The starting design is an antibody Fv that sits against the strands and loops of a bacterial AraC-type arabinose-binding/dimerisation domain-containing protein. All structures and binding effects described here are computed predictions, and none has been measured.

Target: MLVELGKYKNLSEKDISEILMKEGFKRVYVWEDYPGSYYPEHSHEFYSAHIVLEGEIKIKTSEGEFVFRKGDRFDVEKGEIHSAKIGPKGCRYIVGEK

Starting design: VH: DVQLKQSGPGLVQPSQSLSITCTVSGFPLADYQIHWVRQSPGKGLEWLGVIGHENYKNYNAAFISRLTISKDNSKSQVFFKMNSLQANDTGIYYCGREAWRRIIKYWGQGTSVTVSS VL: DIQMTQTTSSLSASLGDRVTISCRASQDIYSFLNWYQQKPDGTVKLLIYYDDRLASGVPSRFSGSGSGTDYSLTISNLEQEDIATYFCQQNYSLPLTFGGGTKLEIK

Numbering is sequential along each chain; antibody residues are marked heavy or light, and unmarked residues belong to the target. Light Y30, F32 and Y92 and heavy R101 and R102 gather around target Y29 and W31. Nearby, heavy Y56 lies against target Y34 and P35, heavy D31 and H53 meet target Y38, and heavy E54 forms a salt bridge with target K85. Each mutant is made from, and compared with, the best design so far, called the incumbent.

Heavy D31Y and Y32L with light Y92F are predicted to weaken binding. The phenylalanine still touches target W31 but lacks a hydroxyl, and the hydrogen bond to the V30 backbone disappears. That is a plausible cost, although heavy position 32 also loses a faint contact with target P40.

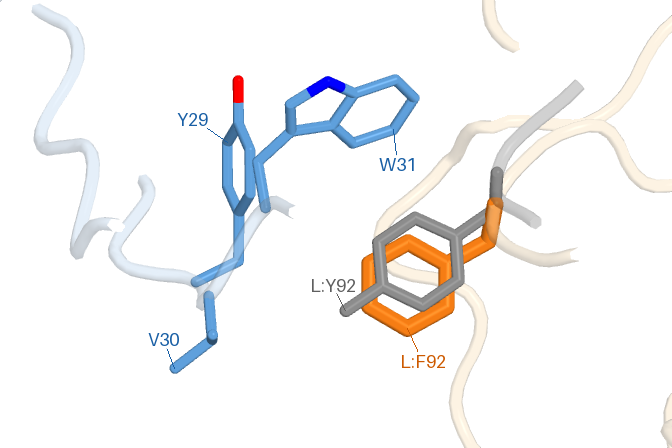
Light Y92F beside target Y29, V30 and W31, with the old side chain gray, the new one orange and target residues blue. Only one of the repeated predictions is pictured each time, with dashes for its possible hydrogen bonds; the text follows the consensus of the predictions, so the two can differ.

A mutant combining heavy Y32L with light F32Y and Y92W is predicted to bind far worse. It cannot be placed reliably, so its contacts are unknown. Both light mutations enlarge rings that lay against target W31, which may crowd that surface.

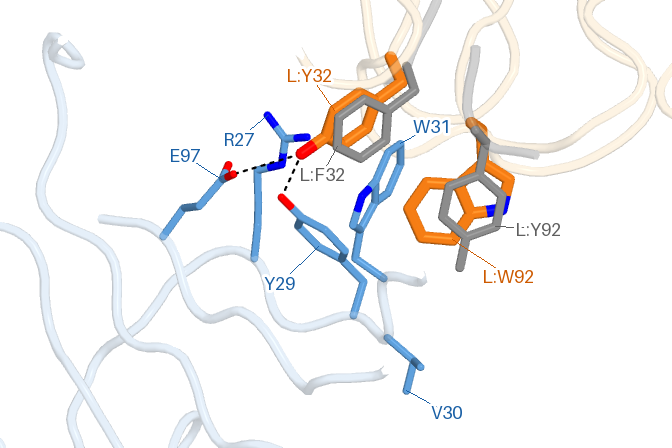
Light F32Y and Y92W near target Y29, V30 and W31.

Heavy R101S with light Y30S and N91Y is predicted to impair binding severely, again leaving the pose uncertain. The serines replace larger side chains that engaged target Y29, while the tyrosine adds bulk near W31. Any of these changes could be responsible.

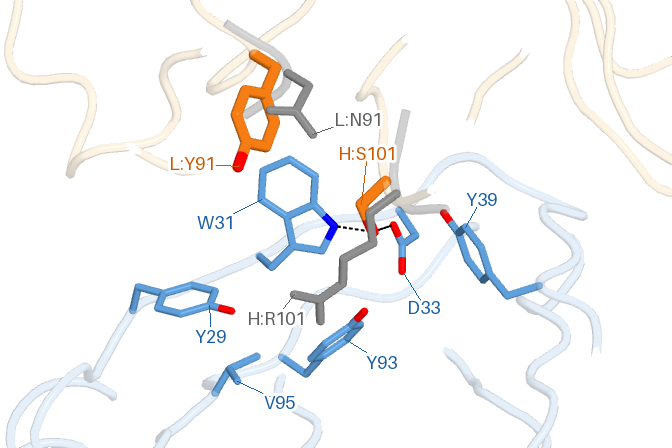
Heavy R101S and light N91Y near target Y29, W31 and Y39.

Light S31G is predicted to be tolerated, with essentially no change, and is not kept. Serine and glycine alike only graze target R27, suggesting that this side chain contributes little.

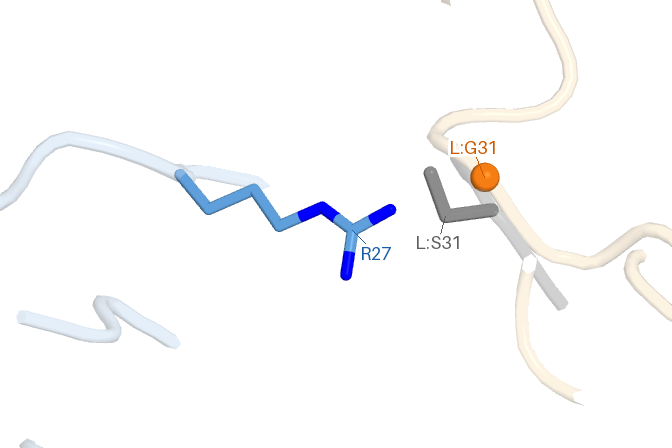
Light S31G beside target R27.

With heavy D31F and Y56D, predicted affinity is higher, and this mutant becomes the incumbent. The phenylalanine offers target Y38 an aromatic partner, while the shorter aspartate contacts P35 and G36 instead of Y34 and P35. Hydrogen bonds appear between heavy N58 and the target P35 backbone, and between the light L94 backbone and target Y34, although light Y50 loses its bond to target E97. Either mutation could underlie the gain.

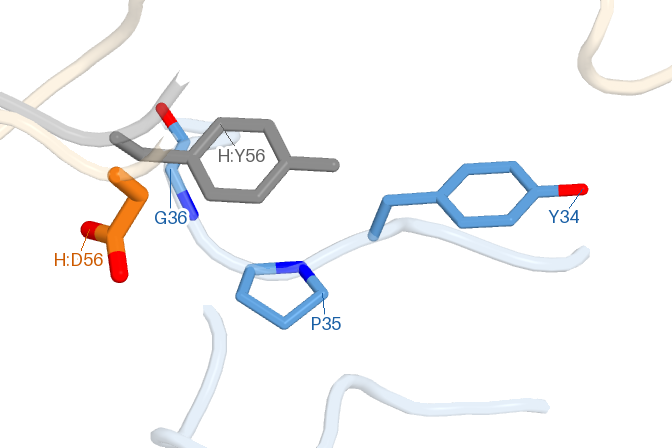
Heavy Y56D beside target Y34, P35 and G36.

Heavy H53T is predicted to be damaging. Threonine keeps the backbone pairing with target G36 and adds a hydrogen bond there, but gives up the histidine's contact with K85. The newly acquired bonds of heavy N58 and light L94 vanish as others form elsewhere, so the imidazole ring may help seat the loop.

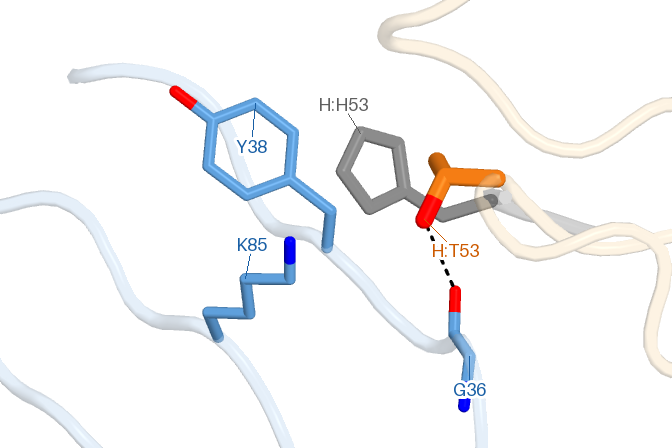
Heavy H53T among target G36, Y38 and K85.

Light D51A and D52S together are predicted to improve binding, and both are carried forward. Neither position holds a lasting contact with the target before or after, so the contacts do not explain the benefit of removing these negative charges.

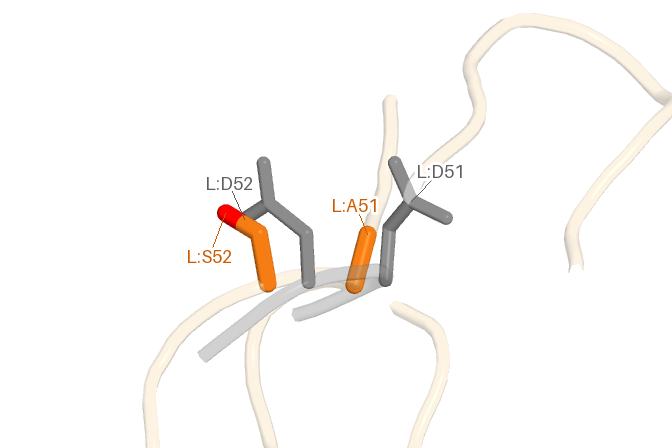
Light D51A and D52S, with no target residue near enough to draw.

Predicted affinity is lower with heavy N58Y. The ring rests against target Y34, replacing the asparagine's hydrogen bond to the P35 backbone, and light L94 loses its backbone bond to target Y34. The added bulk seems to disturb this loop more than new polar contacts elsewhere can repay.

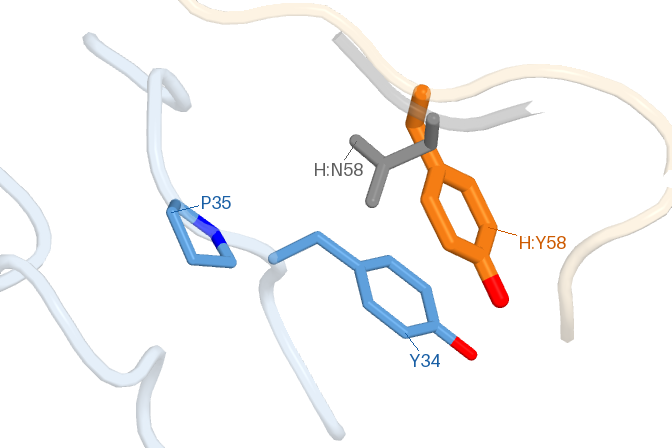
Heavy N58Y beside target Y34 and P35.

Heavy F31I with Q33L is predicted to bind worse. Isoleucine still meets target Y38, and leucine rests on S37, which the glutamine only brushed. No clear loss of contact accounts for the result, though leucine cannot offer the hydrogen bonds that an amide can.

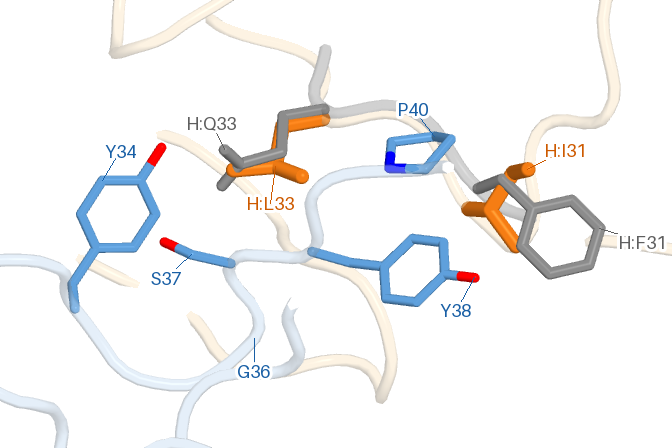
Heavy F31I and Q33L near target G36, S37 and Y38.

Heavy R101K with light Y30E and Y92D is predicted to be highly damaging, and no dependable pose emerges. The light tyrosines had covered target Y29, V30 and W31. Carboxylates are costly to remove from water and probably suit that surface poorly, though the lysine may also contribute.

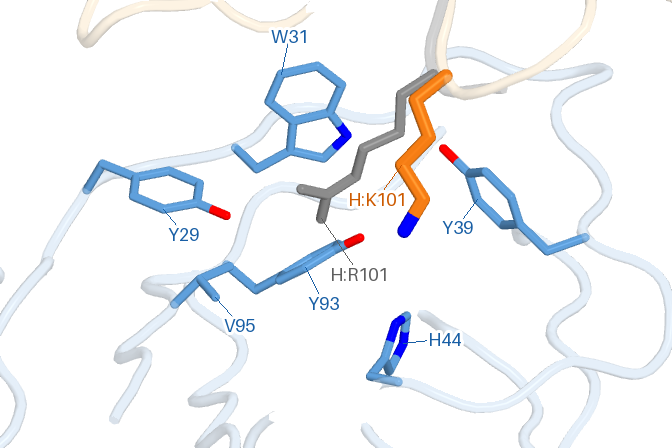
Heavy R101K near target Y29, W31 and Y39, with the mutant overlaid on the incumbent's pose.

Heavy D56L is predicted to strengthen binding and joins the incumbent. Leucine retains contact with target P35 and G36 while giving up the aspartate's hydrogen bond to the G36 backbone. Because this mutation stands alone, it suggests that a nonpolar side chain against the proline is worth more than a charged hydrogen-bond partner.

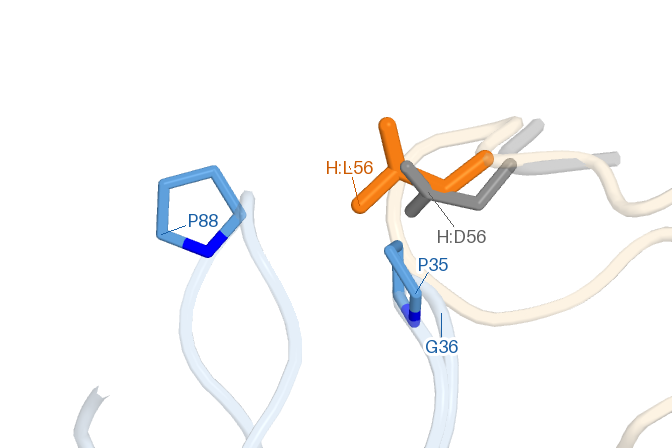
Heavy D56L beside target P35, G36 and P88.

Pairing heavy G52A with H53T is predicted to impair binding. Alanine presses against target Y34 and G36, and threonine again loses K85. Target Y34 gains heavy-chain partners but loses its bond to light L94, while heavy N58 releases the target P35 backbone, suggesting a less favorable seating of the loop.

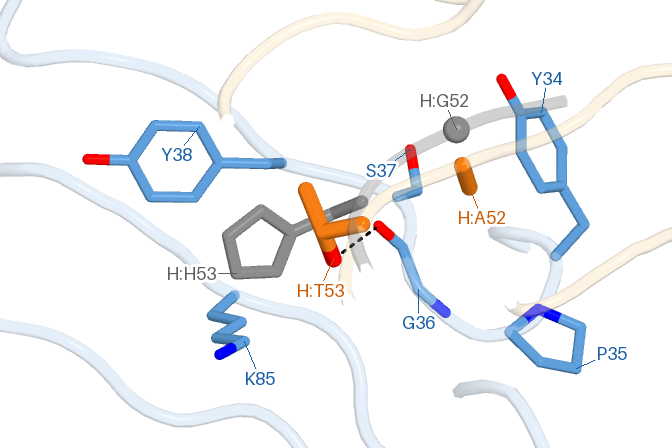
Heavy G52A and H53T near target Y34, G36, Y38 and K85.

For heavy H53N with N58F, predicted affinity is much lower. The new asparagine touches target G36 but loses the backbone pairing there, along with the contacts to Y38 and K85. The phenylalanine, like tyrosine before it, trades the hydrogen bond to P35 for contact with Y34. Both losses may matter.

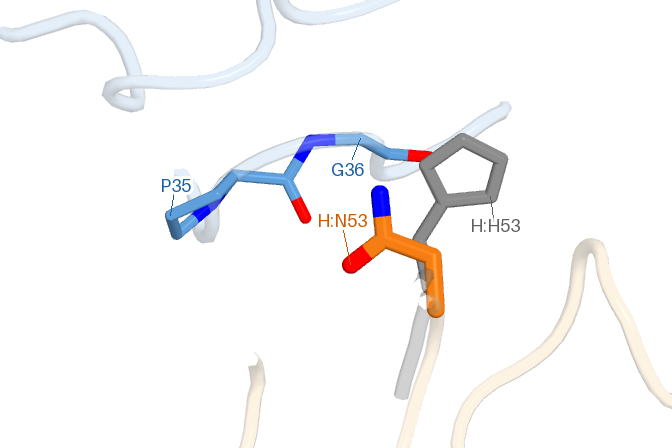
Heavy H53N beside target P35 and G36, with the incumbent overlaid on the mutant's pose.

Heavy G52A alone is predicted to weaken binding greatly, and its placement is unresolved. The glycine lay just within reach of target G36, so a methyl group may crowd the loop or restrict its backbone. Why the penalty is milder alongside heavy H53T is unclear.

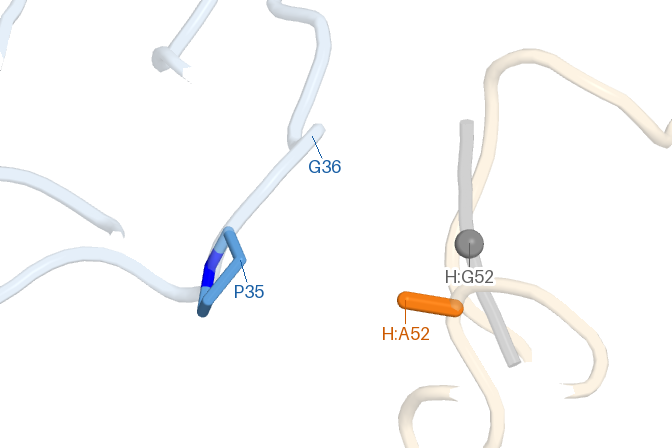
Heavy G52A beside target P35 and G36.

Heavy E54D and R101K with light Y92M give a mutant predicted to bind far worse. The salt bridge to target K85 survives, but lysine loses the arginine's hydrogen bond to Y29. Methionine makes no bond to the V30 backbone and scarcely reaches W31, consistent with a need for tyrosine there, though the effects cannot be separated.

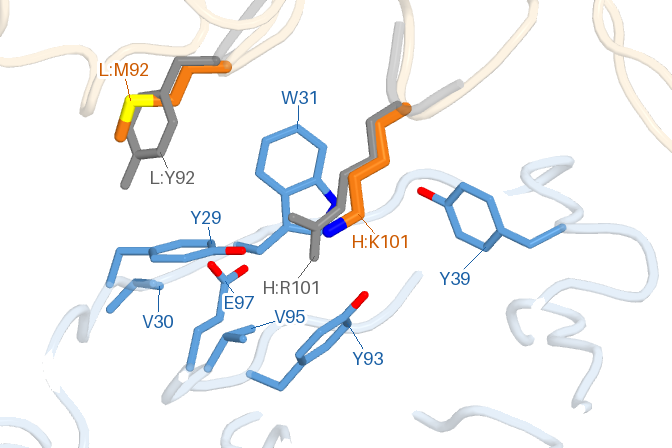
Heavy R101K and light Y92M near target Y29, V30, W31 and Y39.

Heavy H53P is predicted to be severely damaging. The backbone pairing with target G36 disappears, as do the contacts with Y38 and K85. Proline has no amide hydrogen to donate and constrains the chain, which probably explains why it fares worse than threonine.

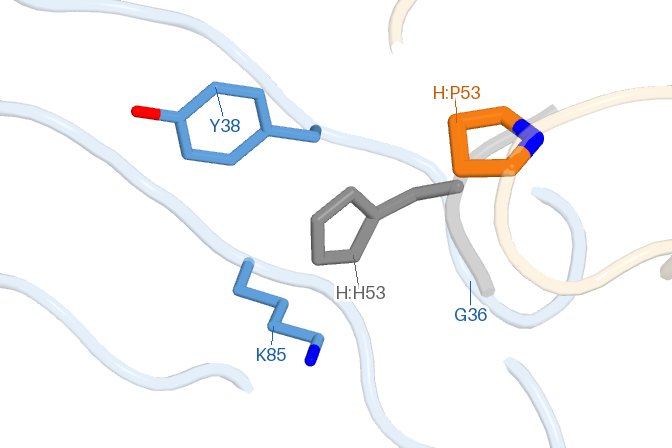
Heavy H53P among target G36, Y38 and K85.

Heavy F31D, N58T and R101P together are predicted to be advantageous, and all enter the incumbent. Proline keeps the arginine's contacts with target W31 and Y39 without its hydrogen bond to Y29. The restored aspartate still meets Y38, and threonine only skims Y34 and P35. Heavy Q33 now settles against target Y34 and S37 and bonds to the Y38 backbone, while other contacts lapse, including the salt bridge from heavy E54. A stiffer loop or this repacking may outweigh the losses, but no single mutation can be credited.

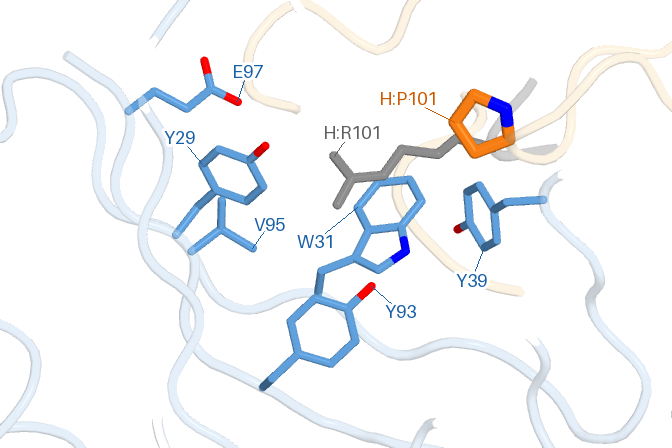
Heavy R101P near target Y29, W31 and Y39.

Predicted affinity is far lower for heavy R102P with light N91D and L94H, and the complex cannot be modelled with confidence. The arginine had spanned target W31 and Y34 and bonded to the E32 backbone, a reach that proline lacks. The new charge near W31 or the loss of leucine against Y34 could also contribute.

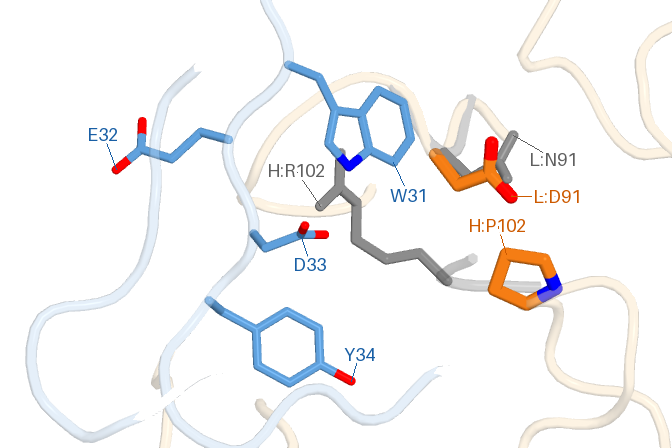
Heavy R102P and light N91D near target W31, E32, D33 and Y34, with the mutant overlaid on the incumbent's pose.

The best design overall carries heavy Y56L, N58T and R101P with light D51A and D52S. It is predicted to bind far better than the starting design, through a confidently modelled interface.

Final design: VH: DVQLKQSGPGLVQPSQSLSITCTVSGFPLADYQIHWVRQSPGKGLEWLGVIGHENLKTYNAAFISRLTISKDNSKSQVFFKMNSLQANDTGIYYCGREAWPRIIKYWGQGTSVTVSS VL: DIQMTQTTSSLSASLGDRVTISCRASQDIYSFLNWYQQKPDGTVKLLIYYASRLASGVPSRFSGSGSGTDYSLTISNLEQEDIATYFCQQNYSLPLTFGGGTKLEIK

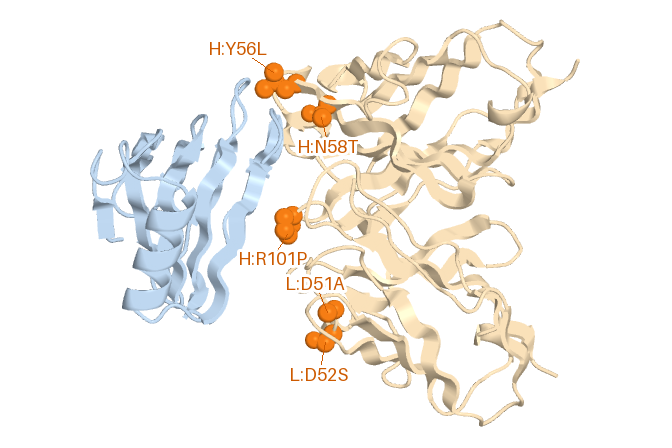
The whole final complex, with the target pale blue, the antibody pale orange and side chains that differ from the start shown as orange spheres.

The predictions favor a binder that covers the target's aromatic side chains while hydrogen bonding to the backbone between them. Around target Y29 and W31, this means rings at light positions 30 and 32, tyrosine at light 92 to reach the target V30 backbone, and arginine at heavy 102 to reach that of target E32, although the evidence comes from combined mutations. Heavy 101 needs no positive charge when proline supplies the packing, at least with its accompanying mutations, and light 51 and 52 do better as a small neutral pair than as aspartates.

Along target Y34 to Y38, the predictions favor glycine at heavy 52, histidine at heavy 53 and nonpolar leucine at heavy 56, each supported by a single mutation. Heavy Q33 and E98 add hydrogen bonds, light L94 rests on target Y34, and heavy W100 covers neighboring target Y39 and P40. The changes to avoid are aromatic bulk at heavy 58, any added side chain at heavy 52, and substitutions that give up the backbone hydrogen bonds to target V30 or G36.